The target was a NUDIX hydrolase from Syntrophomonadaceae: MTRVDVVTCFIEFEGKILLLRRSQAVGSYQQRWAGISGYIEPGNTPLAQAKLEIEEELGLDPEKLILVKQGEPIEVVDRELDRTWIVHPFRFRVSGELALKTNWEHAEYRWIAPQDIVSYDTVPQLDAAWESVK

The starting design was a 79-residue minibinder: QRYARADVEAFLDLSDRLSAQAQERREIRLDPEDLALFRRFPGISPDSVLARLGSPEGRAEFLRDVRRQARRLRRQYFQ

Co-folded model of the target and the binder:
Amino acid sequence: MTRVDVVTCFIEFEGKILLLRRSQAVGSYQQRWAGISGYIEPGNTPLAQAKLEIEEELGLDPEKLILVKQGEPIEVVDRELDRTWIVHPFRFRVSGELALKTNWEHAEYRWIAPQDIVSYDTVPQLDAAWESVK
Amino acid sequence: QRYARADVEAFLDLSDRLSAQAQERREIRLDPEDLALFRRFPGISPDSVLARLGSPEGRAEFLRDVRRQARRLRRQYFQ
Repeated sequence: MTRVDVVTCFIEFEGKILLLRRSQAVGSYQQRWAGISGYIEPGNTPLAQAKLEIEEELGLDPEKLILVKQGEPIEVVDRELDRTWIVHPFRFRVSGELALKTNWEHAEYRWIAPQDIVSYDTVPQLDAAWESVK
Repeated sequence: QRYARADVEAFLDLSDRLSAQAQERREIRLDPEDLALFRRFPGISPDSVLARLGSPEGRAEFLRDVRRQARRLRRQYFQ
């Protein structure tokens, strides 16, 4: 089983968190809802990777991000993908004005109350990732 | 655009190799196979690669572009 370290980031603005629906063009979990996620590249800390993914996927200036909490890593086993995801969860608050520029990787996005995560067809264990940083 | 999986895997391996070389402050080395691989992926022009590597600033931009493309490909094929 391949073990892969990834970040998963919750972006909080005005008491809500950002959920994004993965497009049909992504490699896995197509059309499922997620936070901002990405593979931790060799040599990057999880925090550095998180900020880089947020900037790339949302167009957000990393200087506007305030780290609220970094949670303990969560193991997520997916036998169909032959993967064990080691998820490093993050919660960031955005300061100032917010303007998002999403790309081909997401079909849409929504700002939701965190307790509503369970109402969405999410990637595995997104609610556990939120619990670790709430 | 759909790429051959073997080309994607080669590109991801190349990206990791270049990142390791840069982190170890080693010379960035590209052979003709590396340059040919860049021709198969838009956004990384092989014609400008050698010129970009001629300065520290150009090298940093090149590596940033390569890593960005690798992240995109990984999401499309493996993530």

The site on the target combined an acidic patch (Glu41, Glu53, Glu56, Glu57 and Glu105), aromatic side chains (Tyr39, Trp85 and Trp104) and loops around Gly27 and Pro42. The binder faced it mainly with helix 4 and the C-terminal tail, with a smaller contribution from helix 1.

All structures and effects here came from comparing computed predictions, not from measurement. Each trial made one mutation in the template, meaning the best design so far.

## Trial 1: R74E

Arg74, in binder helix 4, rested against the target's Tyr39, and R74E reversed its charge. Predicted binding worsened greatly, and the mutation was dropped. The variant could not be placed reliably on the target. Glutamate probably made a poor partner for the aromatic ring and brought negative charge toward an acidic site.

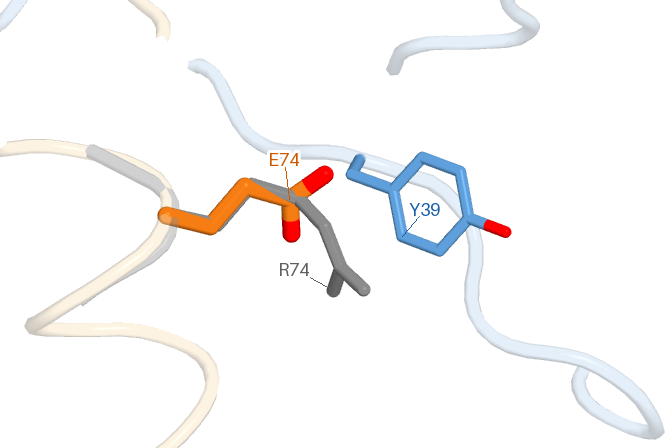
R74E beside Tyr39, with the variant laid onto the template's pose, the old side chain in gray, the new one in orange and target residues in blue. Here and below, any dashes link polar atoms that lie close in one sampled model; some don't hold up in repeat predictions, and the text doesn't count them.

## Trial 2: R75N

R75N replaced a helix 4 arginine that formed salt bridges with the target's Glu53, Glu57 and Glu105, lay against Trp104 and made a backbone hydrogen bond with Gly27. Compared with the template, the variant was predicted to be far worse and was discarded. Its position was uncertain. Short, neutral asparagine presumably could neither reach the glutamates nor balance their charge.

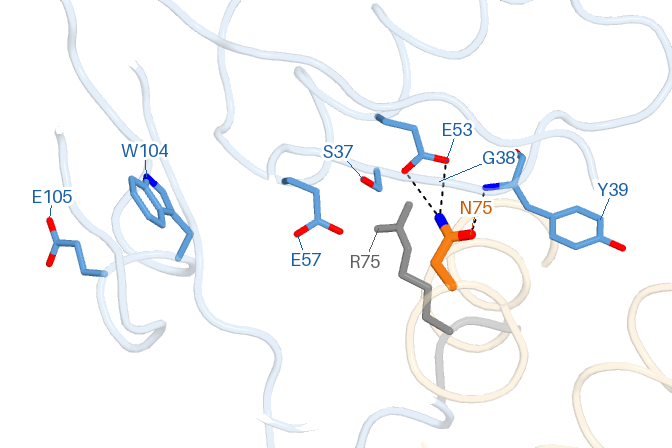
R75N with the target's Tyr39, Glu53, Glu57, Trp104 and Glu105.

## Trial 3: R68H

R68H changed a helix 4 residue that only grazed the target's Glu56. The prediction amounted to a setback, so Arg68 stayed. No dependable arrangement of the complex emerged. Histidine is mostly uncharged at neutral pH, so the mutation may have removed a longer-range attraction to the acidic patch.

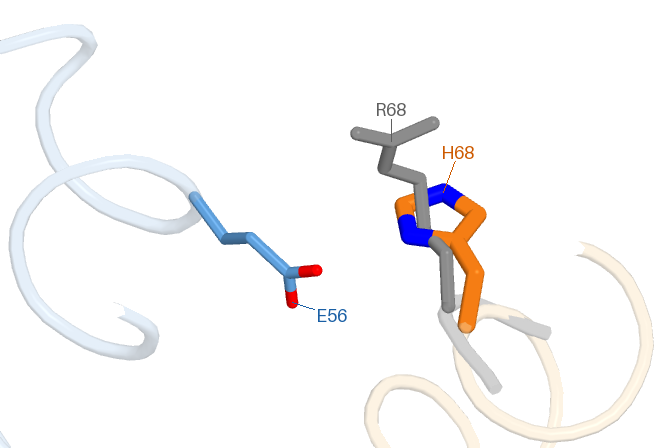
R68H near the target's Glu56.

## Trial 4: Q76H

Gln76, late in binder helix 4, leaned on the target's Trp104 while its backbone hydrogen-bonded to that of Gly27. With Q76H, modelled binding worsened, and the template was unchanged. The variant's contacts could not be established, but a rigid ring may have fitted between the tryptophan and the loop less easily than a flexible chain.

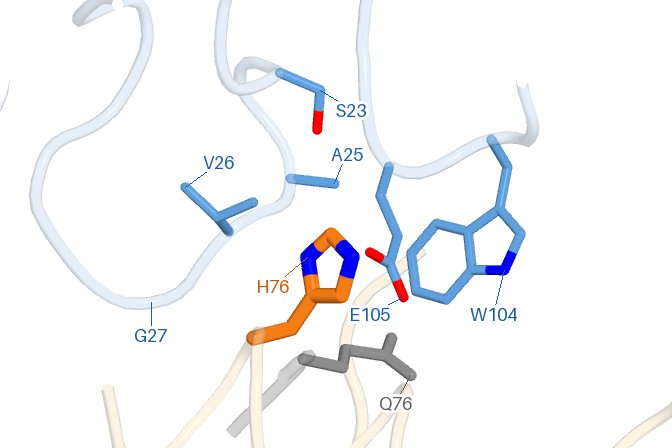
Q76H with the target's Ala25, Val26, Gly27, Trp104 and Glu105.

## Trial 5: Q76V

Q76V replaced the same glutamine, beside the target's Trp104 and Gly27, with a small hydrophobic residue. Against the template, the computed result was worse, and Gln76 remained. The binder's placement was again unreliable. Valine branches close to the backbone and is less favorable in helices, which may have disturbed the local geometry.

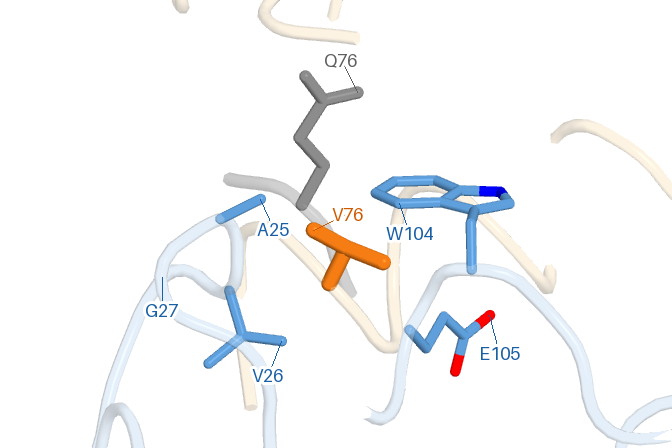
Q76V with the target's Ala25, Val26, Gly27, Trp104 and Glu105.

## Trial 6: R72V

R72V shortened and neutralized a helix 4 side chain that lay against the target's Trp104. The result was a predicted improvement, and the variant became the template. Val72 made only glancing contact with Trp104, so the contacts did not explain the gain. Arg72 had formed no salt bridge with the target, which may have made its charge dispensable.

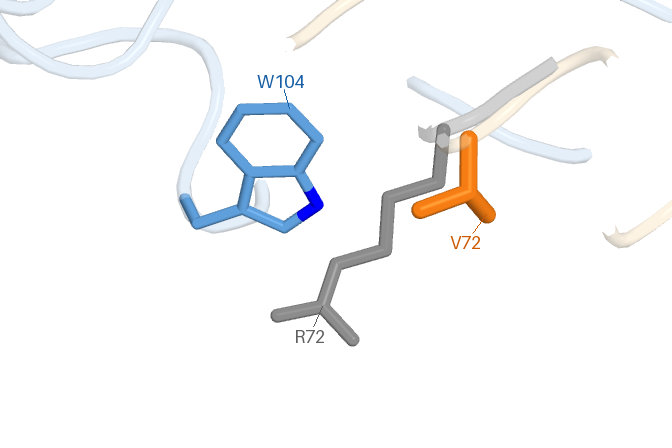
R72V beside the target's Trp104.

## Trial 7: R67V

In the new template, Arg67 of helix 4 formed a salt bridge with the target's Glu41 and hydrogen bonds with Asn44 and the Pro42 backbone. With R67V, expected binding worsened sharply, and the arginine was retained. No trustworthy model of the complex resulted. The likely cause was that valine's side chain could supply none of those polar interactions.

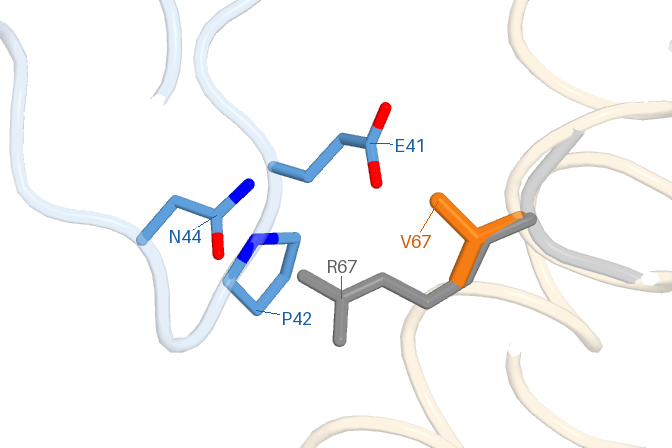
R67V laid onto the template's pose, with the target's Glu41, Pro42 and Asn44.

## Trial 8: D16Y

Asp16, in binder helix 1, hydrogen-bonded to the target's Tyr39 and sat against Pro42. D16Y put a large aromatic ring there. The variant was predicted to be worse than the template and was set aside. Its binding mode was unresolved, though tyrosine may have been too bulky to preserve the aspartate's close fit and hydrogen bond.

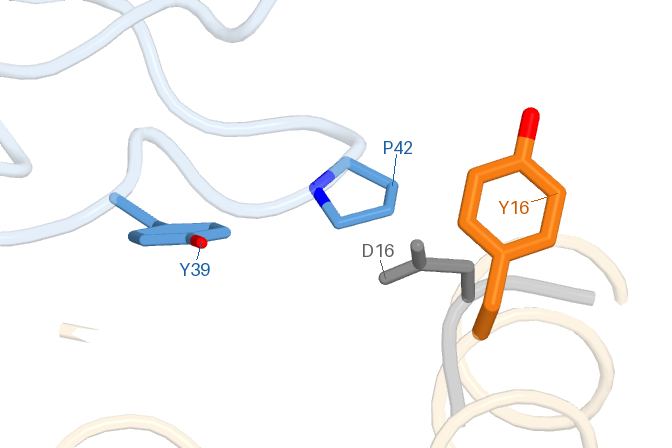
D16Y with the target's Tyr39 and Pro42.

## Trial 9: D16P

D16P exchanged the same aspartate, the partner of the target's Tyr39 and Pro42, for proline. This was a large computed setback, and Asp16 was kept. The binder found no convincing position. Proline lacks both the carboxylate and a backbone amide hydrogen, so it probably lost the bond to Tyr39 and distorted helix 1 as well.

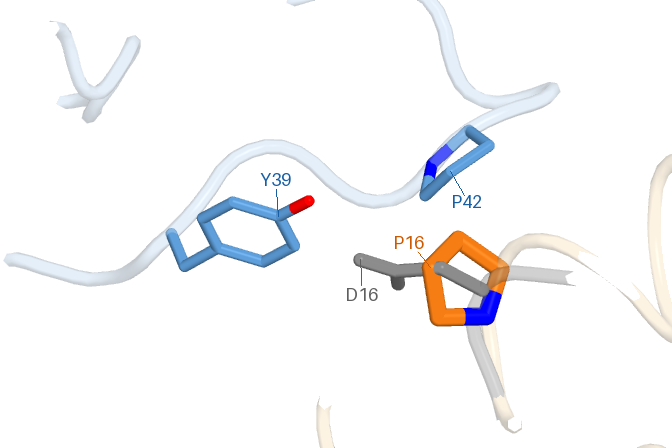
D16P laid onto the template's pose, with the target's Tyr39 and Pro42.

## Trial 10: R71V

R71V removed a helix 4 arginine that made salt bridges with the target's Glu41 and Glu56 and nestled against Leu52. Predicted binding deteriorated badly, leaving the template as it was. The complex was too uncertain to reveal new contacts. Valine most likely lacked both the length to reach Leu52 and the charge to hold the glutamates.

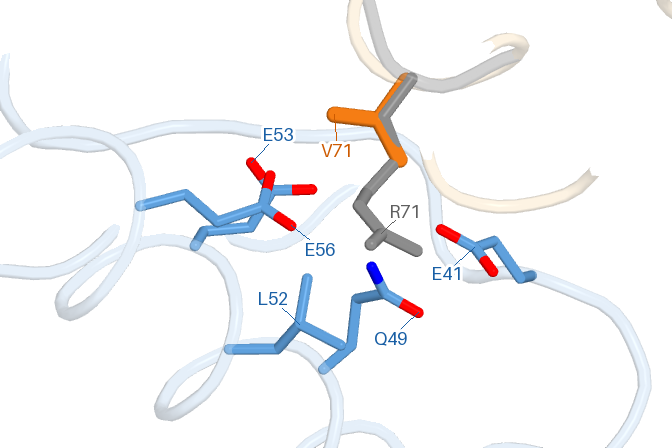
R71V laid onto the template's pose, with the target's Glu41, Gln49, Leu52, Glu53 and Glu56.

## Trial 11: R75K

In this template, Arg75 paired with the target's Glu53, Glu56, Glu57 and Glu105 and also contacted Trp104 and Gly27. R75K kept the positive charge on a smaller end group. Relative to the template, the prediction was far better, and the mutation was carried forward.

Lys75 retained the salt bridges to Glu53, Glu57 and Glu105, the packing against Trp104 and Glu105, and the backbone bond to Gly27. It gave up the Glu56 bridge and the packing against Glu57. In the binder's tail, Gln79 gained contact with the target's Trp85 but lost contact with Gly38 and its backbone-to-backbone bonds with Gly27 and Ser28. Lysine's compact ammonium group may have fitted among the glutamates better than arginine's broad guanidinium, suggesting that fit mattered more than the number of interactions.

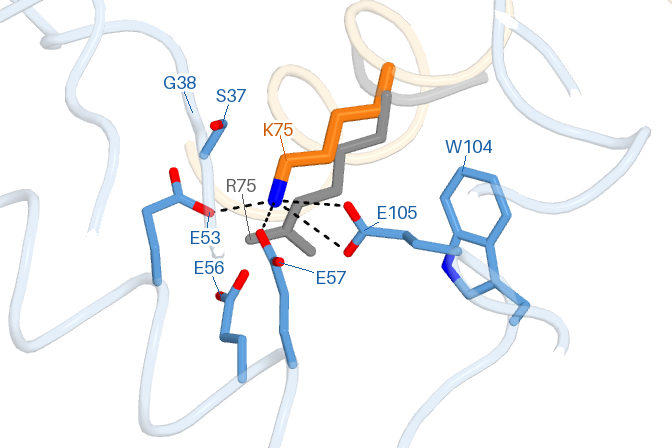
R75K with the target's Glu53, Glu56, Glu57, Trp104 and Glu105.

## Trial 12: Q23A

Q23A trimmed a helix 1 glutamine that only brushed the target's Gly43. The modelled effect was an improvement, and this became the template. Ala23 touched Gly43 just as lightly. Elsewhere, the binder's Ser19 settled against the target's Pro42, while Arg67 lost its hydrogen bond to that proline and Gln79 lost contact with the target's Tyr39. Small, helix-favoring alanine may have steadied helix 1 or let it sit closer to the loop.

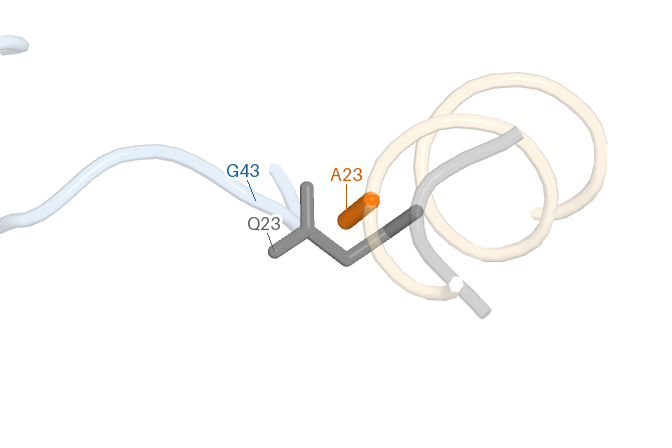
Q23A near the target's Gly43.

## Trial 13: Q79E

Gln79, the binder's last residue, hydrogen-bonded through its backbone to the target's Arg22 and Ser28 and rested on Trp85. With Q79E, predicted binding held about steady, and the mutation was not adopted. Glu79 made the same contacts, probably because the hydrogen bonds used the backbone and the two side chains are similar in shape.

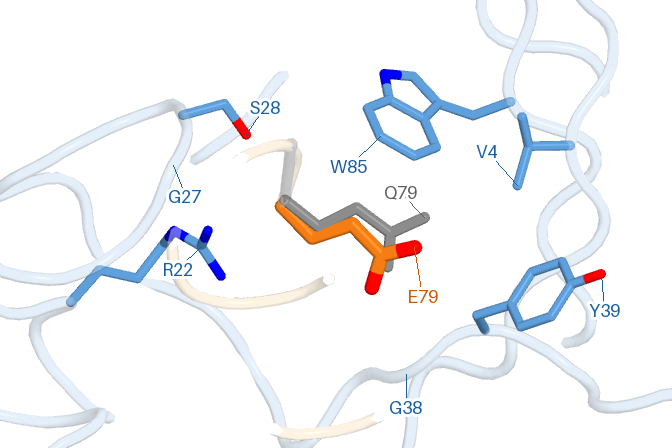
Q79E with surrounding target residues, including Arg22, Ser28, Tyr39 and Trp85.

## Trial 14: R68N

R68N placed a short, neutral amide in helix 4 where arginine had skimmed the target's Glu56. Set against the template, it was computed to be far worse and was rejected. Asn68 had no consistent contact with the target, although the backbone of the binder's Phe78 gained a hydrogen bond to the target's Arg83. Direct contacts hardly explained so large a loss. Together with R68H, it suggested that positive charge here mattered at a distance.

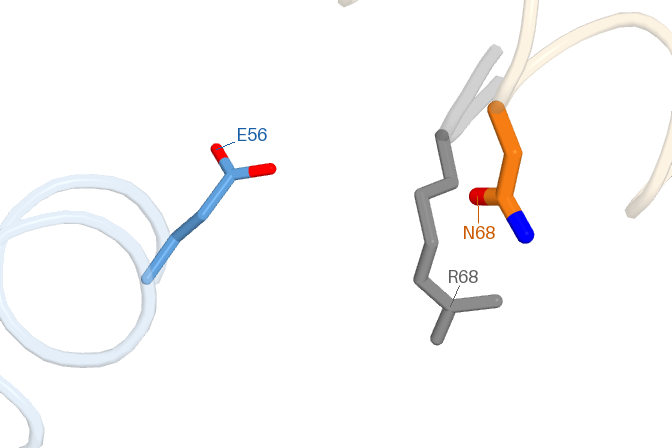
R68N near the target's Glu56.

## Trial 15: F78Q

F78Q replaced the phenylalanine at the end of helix 4, which lightly touched the target's Gly27, Ser28, Arg83 and Trp85. It proved a major predicted setback, so Phe78 stayed. Gln78 made no lasting contact with the target. The binder's Arg67 also lost its hydrogen bond to the target's Asn44, and Gln79 came away from Trp85. The ring may have helped seat the whole helix despite its light contacts.

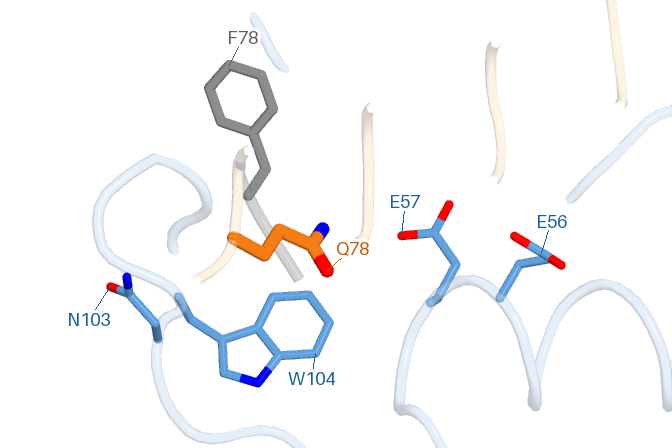
F78Q with the old binder laid onto the new pose, showing the target's Glu56, Glu57, Asn103 and Trp104.

## Trial 16: F62L

F62L altered a helix 4 residue that had no stable contact with the target. Expected binding was essentially unchanged, and the template kept Phe62. Leu62 likewise stayed out of the interface, and one hydrophobic residue probably stood in adequately for the other within the binder.

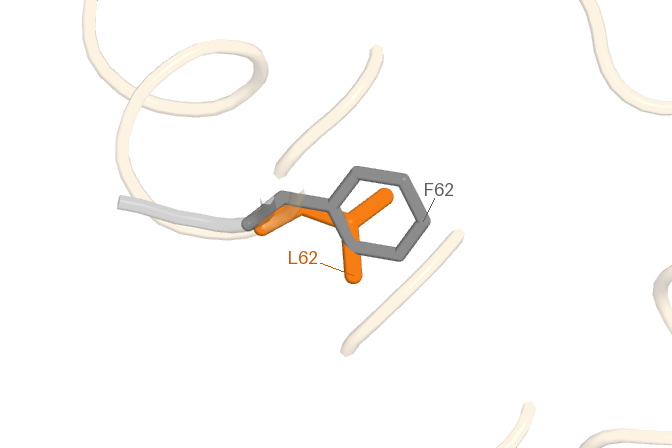
F62L, with no target residue close enough to be drawn.

## Trial 17: Q76M

Q76M introduced methionine in helix 4 where Gln76 now simply leaned on the target's Trp104. The variant and the template were predicted to be roughly equivalent, so glutamine remained. Met76 kept the Trp104 contact and made a backbone hydrogen bond with the target's Gly27. Being flexible and unbranched near the backbone, methionine may have mimicked glutamine better than histidine or valine did, though those were tried on an earlier template.

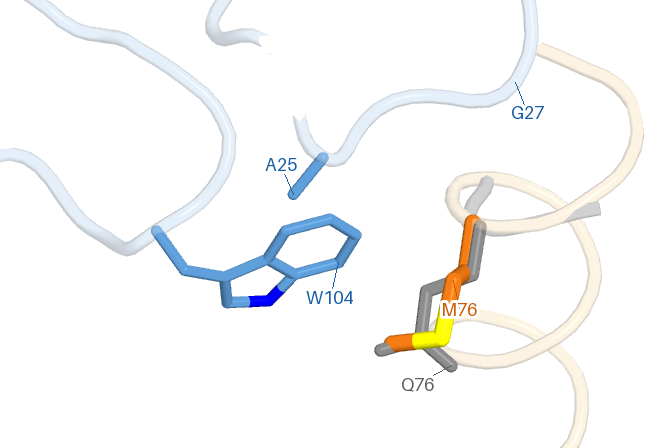
Q76M with the target's Ala25, Gly27 and Trp104.

## The final design

The best design was the template established in trial 12, carrying Q23A/R72V/R75K: QRYARADVEAFLDLSDRLSAQAAERREIRLDPEDLALFRRFPGISPDSVLARLGSPEGRAEFLRDVRRQARVLRKQYFQ

It was predicted to be far better than the starting design, and its interface was modelled with confidence.

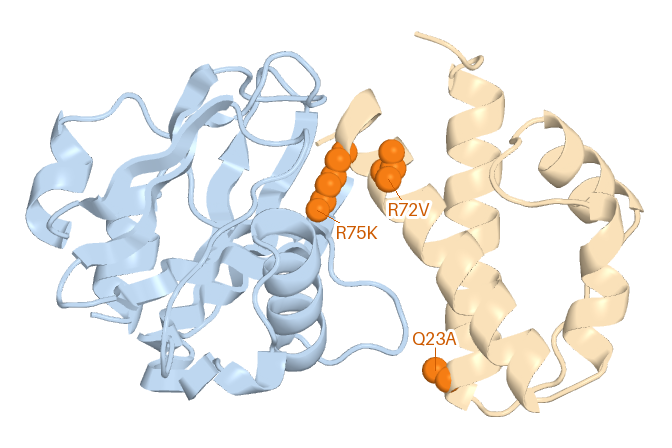
The final complex, with the target in pale blue, the binder in pale orange and the Q23A/R72V/R75K side chains as orange spheres.

## What the predictions favored

The predictions favored a positively charged face on binder helix 4, matched to the target's glutamates. Lysine was the preferred residue of those tried at position 75, among Glu53, Glu57 and Glu105. Arginine suited position 67, beside Glu41 and Asn44, position 71, between Glu41 and Glu56, and position 74, against Tyr39. It also suited position 68, despite little direct contact. Position 72, next to Trp104, did better with valine.

Around this charged face, the binder fared best with a long, flexible residue such as glutamine or methionine at 76 and with phenylalanine at 78. Either glutamine or glutamate served at 79, where the backbone engaged the target's Arg22 and Ser28. On helix 1, the favored arrangement had Asp16 bonded to the target's Tyr39, Ser19 against Pro42 and a small alanine at 23.

The predictions argued against short neutral residues at 67, 71 and 75, loss of charge at 68 and a negative charge at 74. They also disfavored histidine or valine at 76, glutamine in place of the ring at 78, and a bulky or helix-breaking residue at 16.